Mutating a helical minibinder against an SCP2 domain protein

The starting design is an 82-residue helical minibinder that lies against an SCP2 domain-containing protein from Chloroflexota, mainly using its first and third helices.

Target: MPSALSTRVALELLFSLRGDAHLMNVADIFDEMVRLFPAEKATGLRARFLFRLGGEQGGDWTITIADQTCSVTPGLTEKPDVTISMDITDFLKMVRGELPPVVAFMQGKLKLQGDMDKAMKLQELFASIGTER

Starting binder: SDFSPEEQREGPYKIMDFGYRQLLEKAVEKGNISEEEAEEKYRRYLKKLAEYKRAADAGSPEAAELHAELAKFHEELGELAA

Computed backbone of the complex, before any changes:
């Protein structure tokens, strides 16, 4: 079977074709993650993930996964199961595949609070997107 | 959100182990290391992780140096997985 184009490569091409990385909206990145959400691999996952991005143009975004669906809400609406905190520049490197999440974690650039099992499940879900070919 | 003391203590070690395994898998998929090399790297990693866990659980001053060594393991493997 011919392999599908990697979703991570497609995201990198999309961002490159915009021609203006400082106009890339963090909300657009989360919207893309929601669109690419692998629902069939998320059976039984029910969690809220708060992303707290520091620095200029940072902010809070809540990713809610339940019933094999995924949505994004700006800010914090309810108590999260997991809080992921990092500077926006490191977050962008991570999205572009330049900084592996665990490396960011070991360097103290990505801080995790809450349910570590749910954090690992989130990483599994989006790692499959980034490694597809 | 109410986790046992054991879960709070063990969570970081699980993240470290999980993340290293993800990097190994990716490095093998890219052809930068063989599966045999990955097994060898994981064996060395697990030994170092166990040393760190023991030191960190005991509050030993060696824990910080061991953490830095583990961070280097992840950074070096991350380059192979890139």
């Amino acid at each position: 079977m011919p392999s599908a184009l990697s979703t991570r490569v497609a995201l990198e091409l999309l961002f490159s074709l915009r021609g203006d990385a400082h106009l890339m909206n963090v909300a657009d990145i989360f919207d893309e993650m929601v669109r690419l959400f692998p629902a069939e691999k998320a059976t039984g996952l029910r969690a809220r993930f708060l992303f707290r991005l520091g620095g200029e143009q940072g902010g809070d975004w809540t990713i809610t996964i339940a019933d094999q669906t995924c949505s994004v809400t700006p800010g914090l609406t309810e108590k999260p199961d997991v809080t992921i905190s990092m500077d926006i520049t490191d977050f962008l490197k991570m999205v572009r595949g330049e900084l592996p999440p665990v490396v960011a974690f070991m360097q103290g650039k990505l801080k995790l609070q809450g349910d570590m099992d749910k954090a690992m499940k989130l990483q599994e879900l989006f790692a499959s997107i980034g490694t597809e070919r | 959100s109410d986790f046992s003391p054991e879960e709070q203590r063990e969570g970081p070690y699980k993240i470290m182990d999980f993340g290293y395994r993800q990097l190994l898998e990716k490095a093998v998929e890219k052809g930068n290391i063989s599966e045999e090399e990955a097994e060898e790297k994981y064996r060395r990693y697990l030994k170092k992780l166990a040393e760190y866990k023991r030191a960190a659980d005991a509050g030993s001053p060696e824990a910080a140096e061991l953490h830095a060594e583990l961070a280097k393991f992840h950074e070096e493997l991350g380059e192979l997985a890139a």

On helix 1, the binder's Ile15, Met16, Phe18 and Leu23 cover a largely nonpolar stretch of the target that includes Val102, Phe105, Leu112 and Met120, while its Lys14 forms a salt bridge with target Asp117. On helix 3, His67, Ala71 and His74 surround target Met106. All structures and outcomes here are computational predictions, untested by experiment. Each candidate is compared with the parent sequence, meaning the best design so far, and mutations are always in the binder.

1. Lys26Arg/His67Arg produces much looser predicted binding than the parent sequence. Lys26 sits near the like-charged target Arg8, whereas Arg26 lies against Thr131. Arg67 keeps the contact with target Met106 and adds a hydrogen bond to its backbone. However, the pose shifts, and binder Met16 loses Phe105 while Leu23 loses Pro100 and Val102. Those nonpolar losses probably outweigh the new bond, and the pair is dropped.

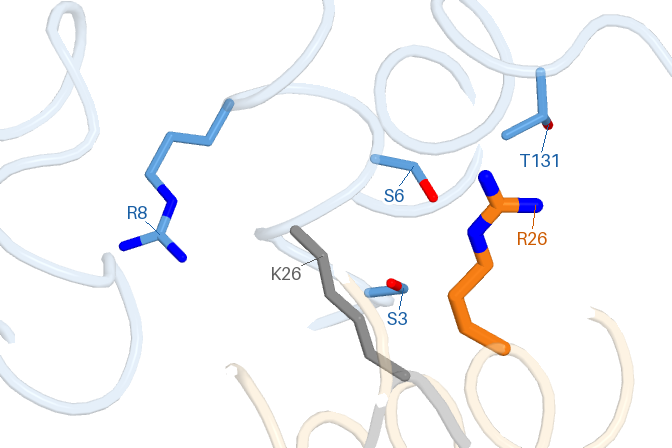
Lys26Arg near target Arg8 and Thr131, with the old side chain gray, the new one orange and target residues blue. In every panel, a dashed line is a polar contact in that particular model; only those that persist from model to model count as bonds in the text.

2. Ile15Tyr/His74Phe seems to enhance predicted affinity. Like isoleucine, Tyr15 touches target Phe105 and Leu112, but it also reaches Val102 and hydrogen-bonds to Gln123. Phe74 meets target Val102 and Met106 as histidine does, with a less polar ring. Both changes plausibly suit this greasy surface, though their contributions cannot be separated. This becomes the parent sequence.

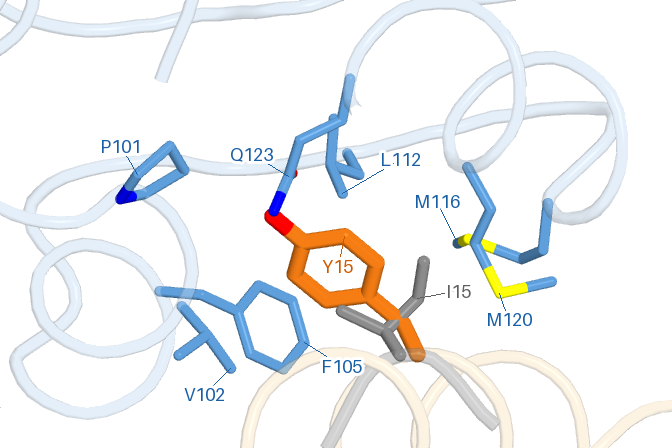
Ile15Tyr among target Val102, Phe105, Leu112, Met120 and Gln123.

3. For His67Arg alone, the predicted effect on binding is essentially null. Arginine again adds a hydrogen bond to the backbone of target Met106, without evident benefit, so His67 stays. This points toward Lys26Arg as the trouble in candidate 1, although the parent sequence has changed since then.

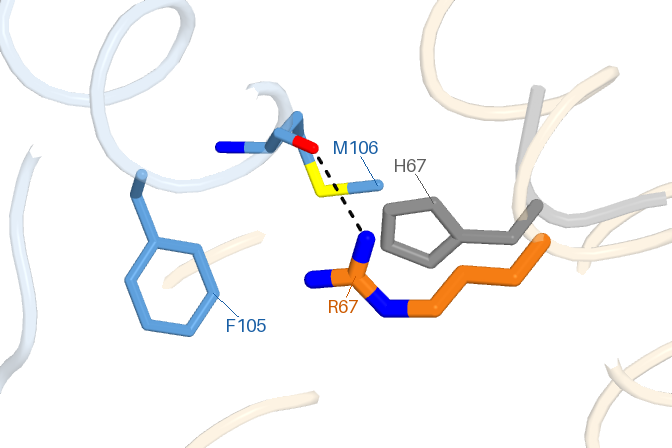
His67Arg beside target Phe105 and Met106.

4. Ala71Lys is modeled next, and it appears to leave binding unaffected. Alanine touches target Met106, and the longer lysine extends to Gln107 as well. There seems to be room here but little reward for filling it, and alanine is kept.

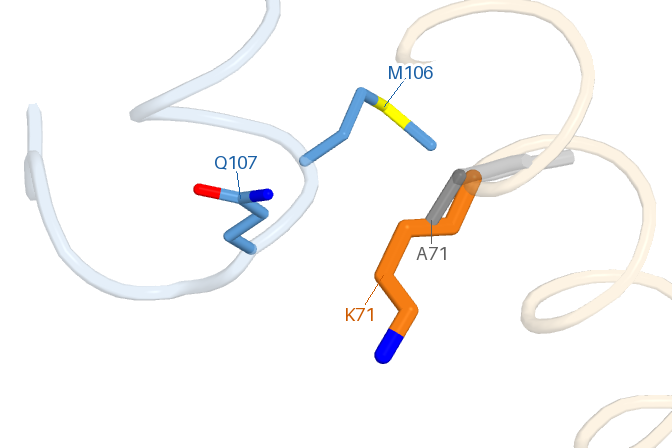
Ala71Lys next to target Met106 and Gln107.

5. With Leu23Trp, predicted binding is greatly diminished. Leucine rests against both Pro100 and Val102 of the target, while tryptophan retains only Pro100. The broad, rigid ring probably cannot settle where the branched leucine fits, so a bigger hydrophobe need not be a better one. Leu23 stays.

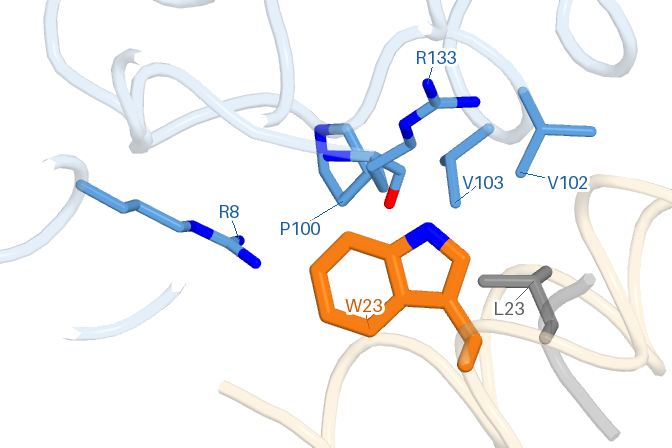
Leu23Trp near target Pro100, Val102 and Val103.

6. Pro12Glu produces tighter predicted binding than the parent sequence. Proline only grazes target Phe105, while glutamate lies properly against it. Binder Gln8 also gains a hydrogen bond to the backbone of target Leu112 and a contact with Gln113. No salt bridge appears, so the benefit may come from a longer side chain or from freeing helix 1 of a proline. Glu12 joins Tyr15 and Phe74 in the parent sequence.

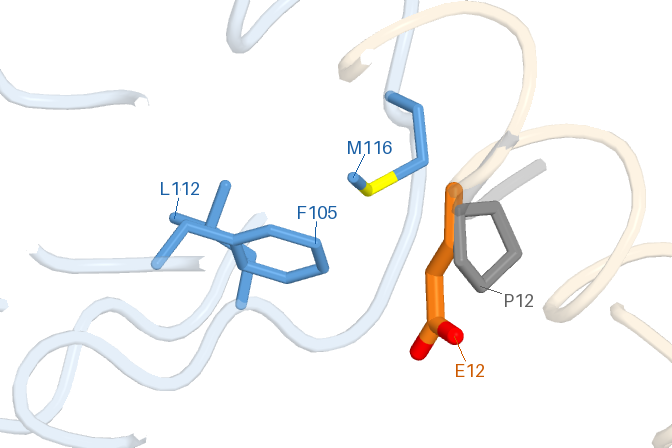
Pro12Glu by target Phe105, Leu112 and Met116.

7. Phe74Met seems to leave predicted affinity intact. Methionine covers the same target Val102 and Met106, although neighboring binder Glu75 loses its packing against Gln107. A flexible nonpolar side chain apparently serves as well as the ring, and Phe74 is retained.

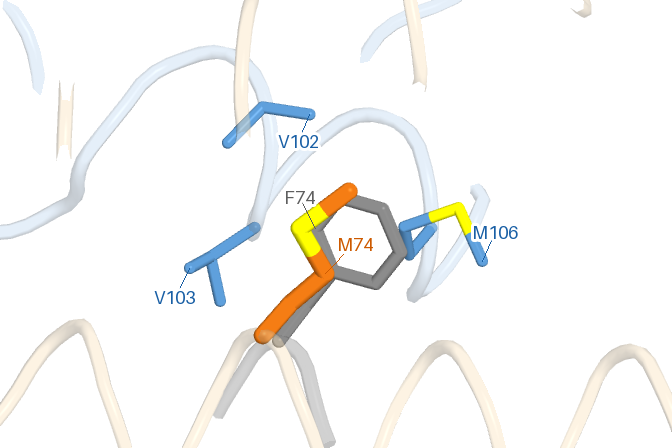
Phe74Met facing target Val102, Val103 and Met106.

8. Phe3Ser has a negligible effect on predicted binding. Phenylalanine, in a loop near the binder's N-terminus, leans on target Gly114 and Asp115, whereas serine makes no lasting contact. Binder Tyr15 also loses touch with target Met116. Neither loss seems to matter much, and the parent sequence is unchanged.

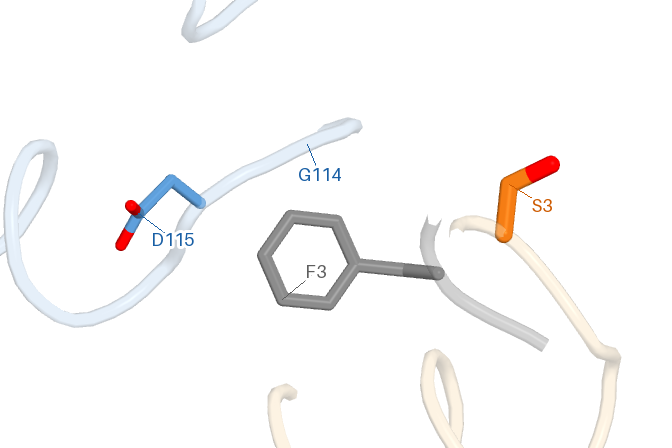
Phe3Ser near target Gly114 and Asp115.

9. Modeling Gln22Leu/Leu23Arg suggests that the pair impairs binding. Gln22 hydrogen-bonds to target Gln123, which leucine can only brush. Arg23 keeps target Pro100 but loses Val102, just as tryptophan does. Binder Leu70 gains contact with Met106, but Gln8 loses its bond to Leu112. The repeated loss of Val102 makes position 23 a suspect, though either mutation could be responsible. Both are discarded.

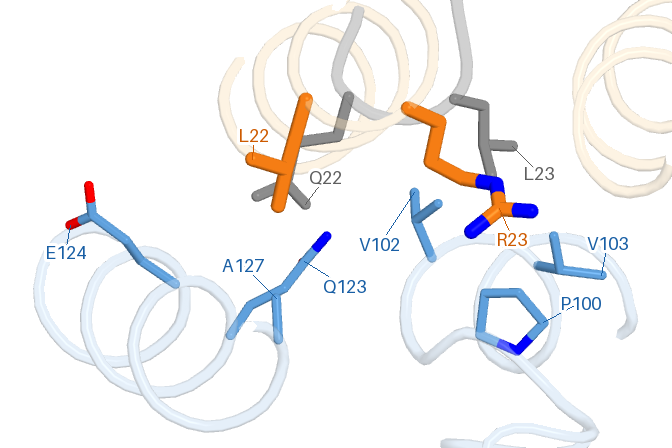
Gln22Leu/Leu23Arg with target Pro100, Val102, Gln123 and Ala127.

10. With Glu12Lys, predicted binding appears unaffected. Lysine lies against target Phe105 as glutamate does, while binder Gln8 gives up its contacts with Leu112 and Gln113. This argues that neither the negative charge nor those Gln8 contacts are essential to the gain in candidate 6. Glu12 stays.

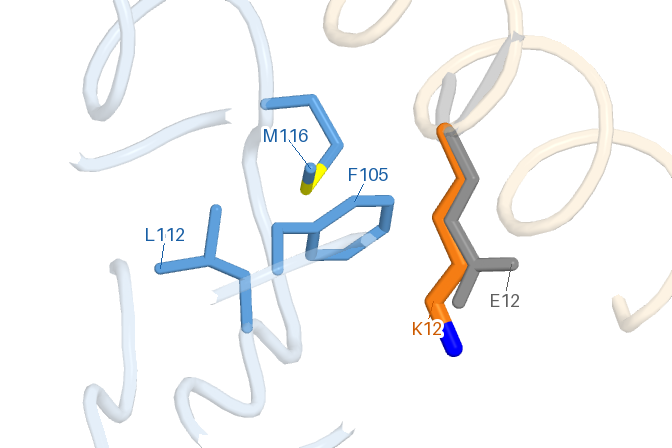
Glu12Lys beside target Phe105, Leu112 and Met116.

11. Phe3Pro/Lys72Val gives predicted binding about equivalent to that of the parent sequence. Pro3 keeps target Gly114 but not Asp115, and position 72 has no persistent target contact as either lysine or valine. The loop again looks permissive, and neither mutation is carried forward.

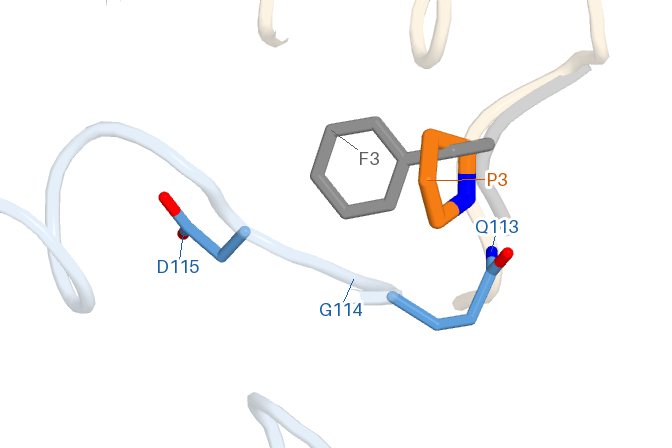
Phe3Pro near target Gln113, Gly114 and Asp115.

12. Leu70Ala/Glu75Arg seems to leave predicted affinity where it is. Position 70 only skims target Met106 with either side chain. Glu75 hydrogen-bonds to target Gln107, while arginine merely grazes Gln107 and Val103. That bond looks dispensable, perhaps because water can replace it, and the parent sequence stands.

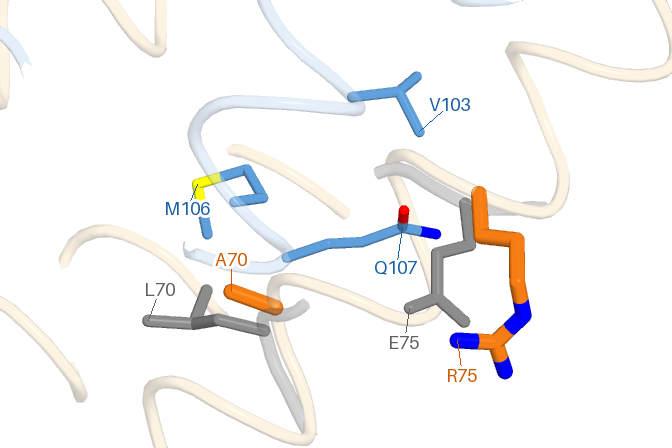
Leu70Ala/Glu75Arg alongside target Val103, Met106 and Gln107.

13. The predicted effect of Tyr15Lys/Met16Trp on binding is strongly unfavorable. In the parent sequence, Tyr15 spans target Val102, Phe105, Leu112, Met116, Met120 and Gln123, and Met16 touches Phe105 and Met106. The candidate cannot be placed reliably on the target, so its contacts are unknown. A charge in this nonpolar center, extra bulk beside it, or both could be the cause. The pair is rejected.

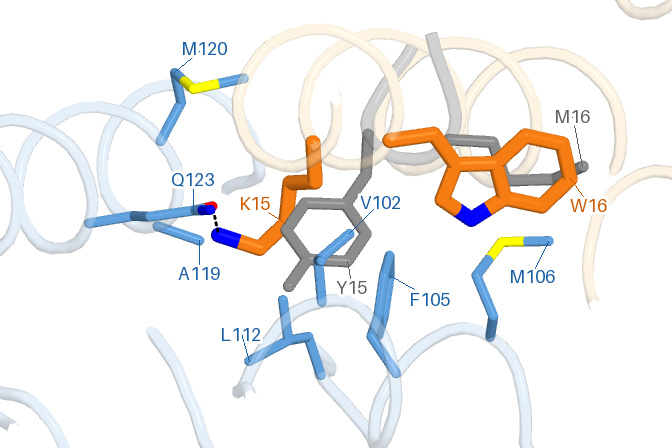
Tyr15Lys/Met16Trp with target Val102, Phe105, Met106, Leu112 and Met120.

14. When Phe18Trp/Ala71Ser is modeled, binding appears much the same. Trp18 lies over target Met120, Gln123 and Glu124 just as phenylalanine does, and Ser71 keeps alanine's contact with Met106. Position 18 seems to have room for a ring that position 23 cannot take, but the parent sequence is retained.

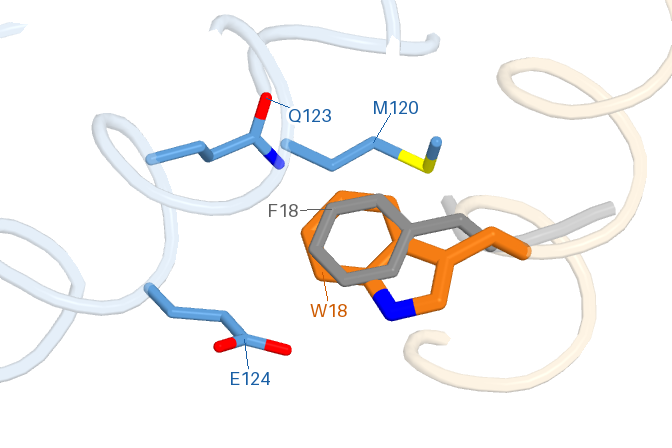
Phe18Trp over target Met120, Gln123 and Glu124.

15. In the presence of Glu12Leu/Ala71Met, predicted binding appears unchanged. Leu12 adds target Met116 to its Phe105 contact, and Met71 reaches Gln107 as well as Met106. Meanwhile, binder Tyr15 loses Met116 and Gln8 loses its bond to Leu112. Acidic, basic and nonpolar residues all serve at position 12, which fits the idea that replacing proline is what counts. Neither mutation is kept.

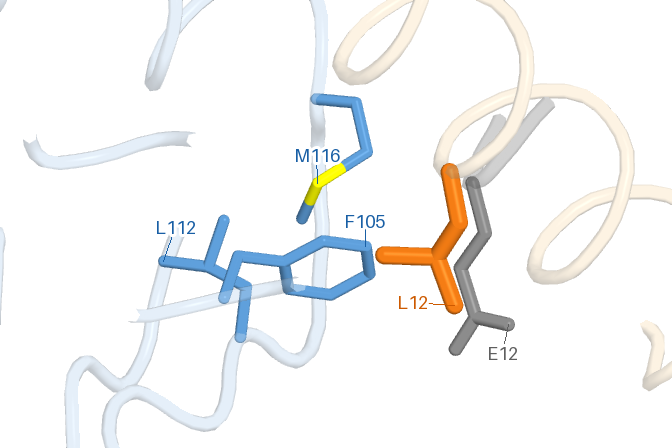
Glu12Leu next to target Phe105, Leu112 and Met116.

16. Phe18Met yields roughly the same predicted binding as the parent sequence. Methionine preserves the contacts with target Met120, Gln123 and Glu124, while binder Gln8 loses its packing against Gln113. Nonpolar coverage seems sufficient here without an aromatic ring, and Phe18 stays.

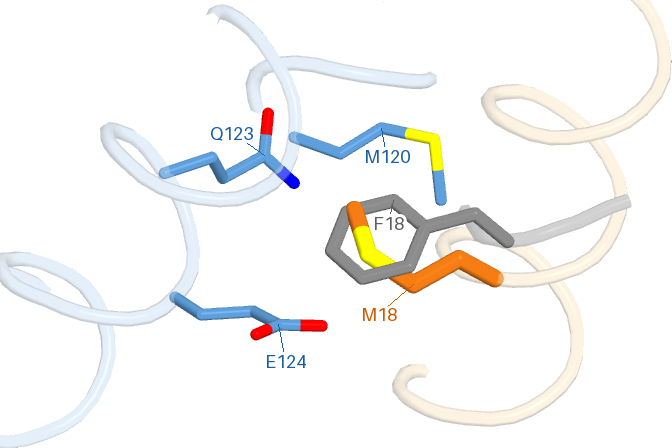
Phe18Met against target Met120, Gln123 and Glu124.

The best design overall is candidate 6, which carries Pro12Glu/Ile15Tyr/His74Phe. It is predicted to bind far better than the starting design, and its interface is modeled with confidence.

Final binder: SDFSPEEQREGEYKYMDFGYRQLLEKAVEKGNISEEEAEEKYRRYLKKLAEYKRAADAGSPEAAELHAELAKFFEELGELAA

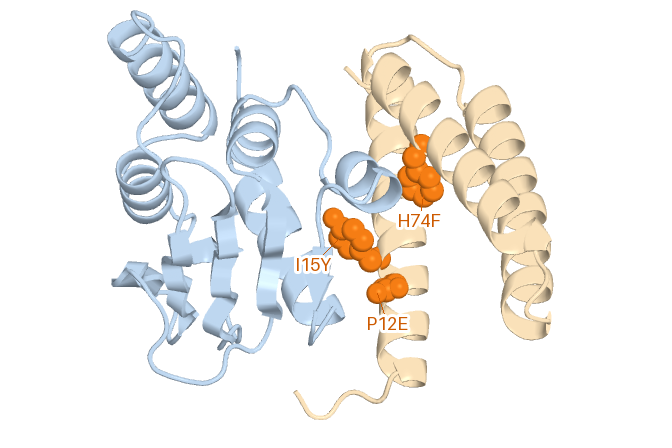
The final complex, with the target pale blue, the binder pale orange and the side chains that differ from the start as orange spheres.

For this target, the predictions favor well-fitted nonpolar coverage of its Val102, Phe105, Met106, Leu112 and Met120. On the binder, that means tyrosine at position 15, where the ring covers the patch and the hydroxyl can bond to target Gln123, with methionine beside it at 16. Position 23 favors leucine, which reaches both Pro100 and Val102. Position 18 accepts phenylalanine, tryptophan or methionine, position 74 accepts phenylalanine or methionine, and position 12 does equally well with glutamate, lysine or leucine.

Binder positions 3, 67, 70, 71, 72 and 75 tolerate the changes tried, and extra contacts there bring no predicted gain. The salt bridge from binder Lys14 to target Asp117 persists, but its importance is untested. The predictions argue against proline at 12 and tryptophan at 23, and against the pairs Tyr15Lys/Met16Trp, Gln22Leu/Leu23Arg and Lys26Arg/His67Arg. Wherever a weakened candidate still has an interpretable pose, binder position 23 has lost target Val102, making that a contact worth protecting.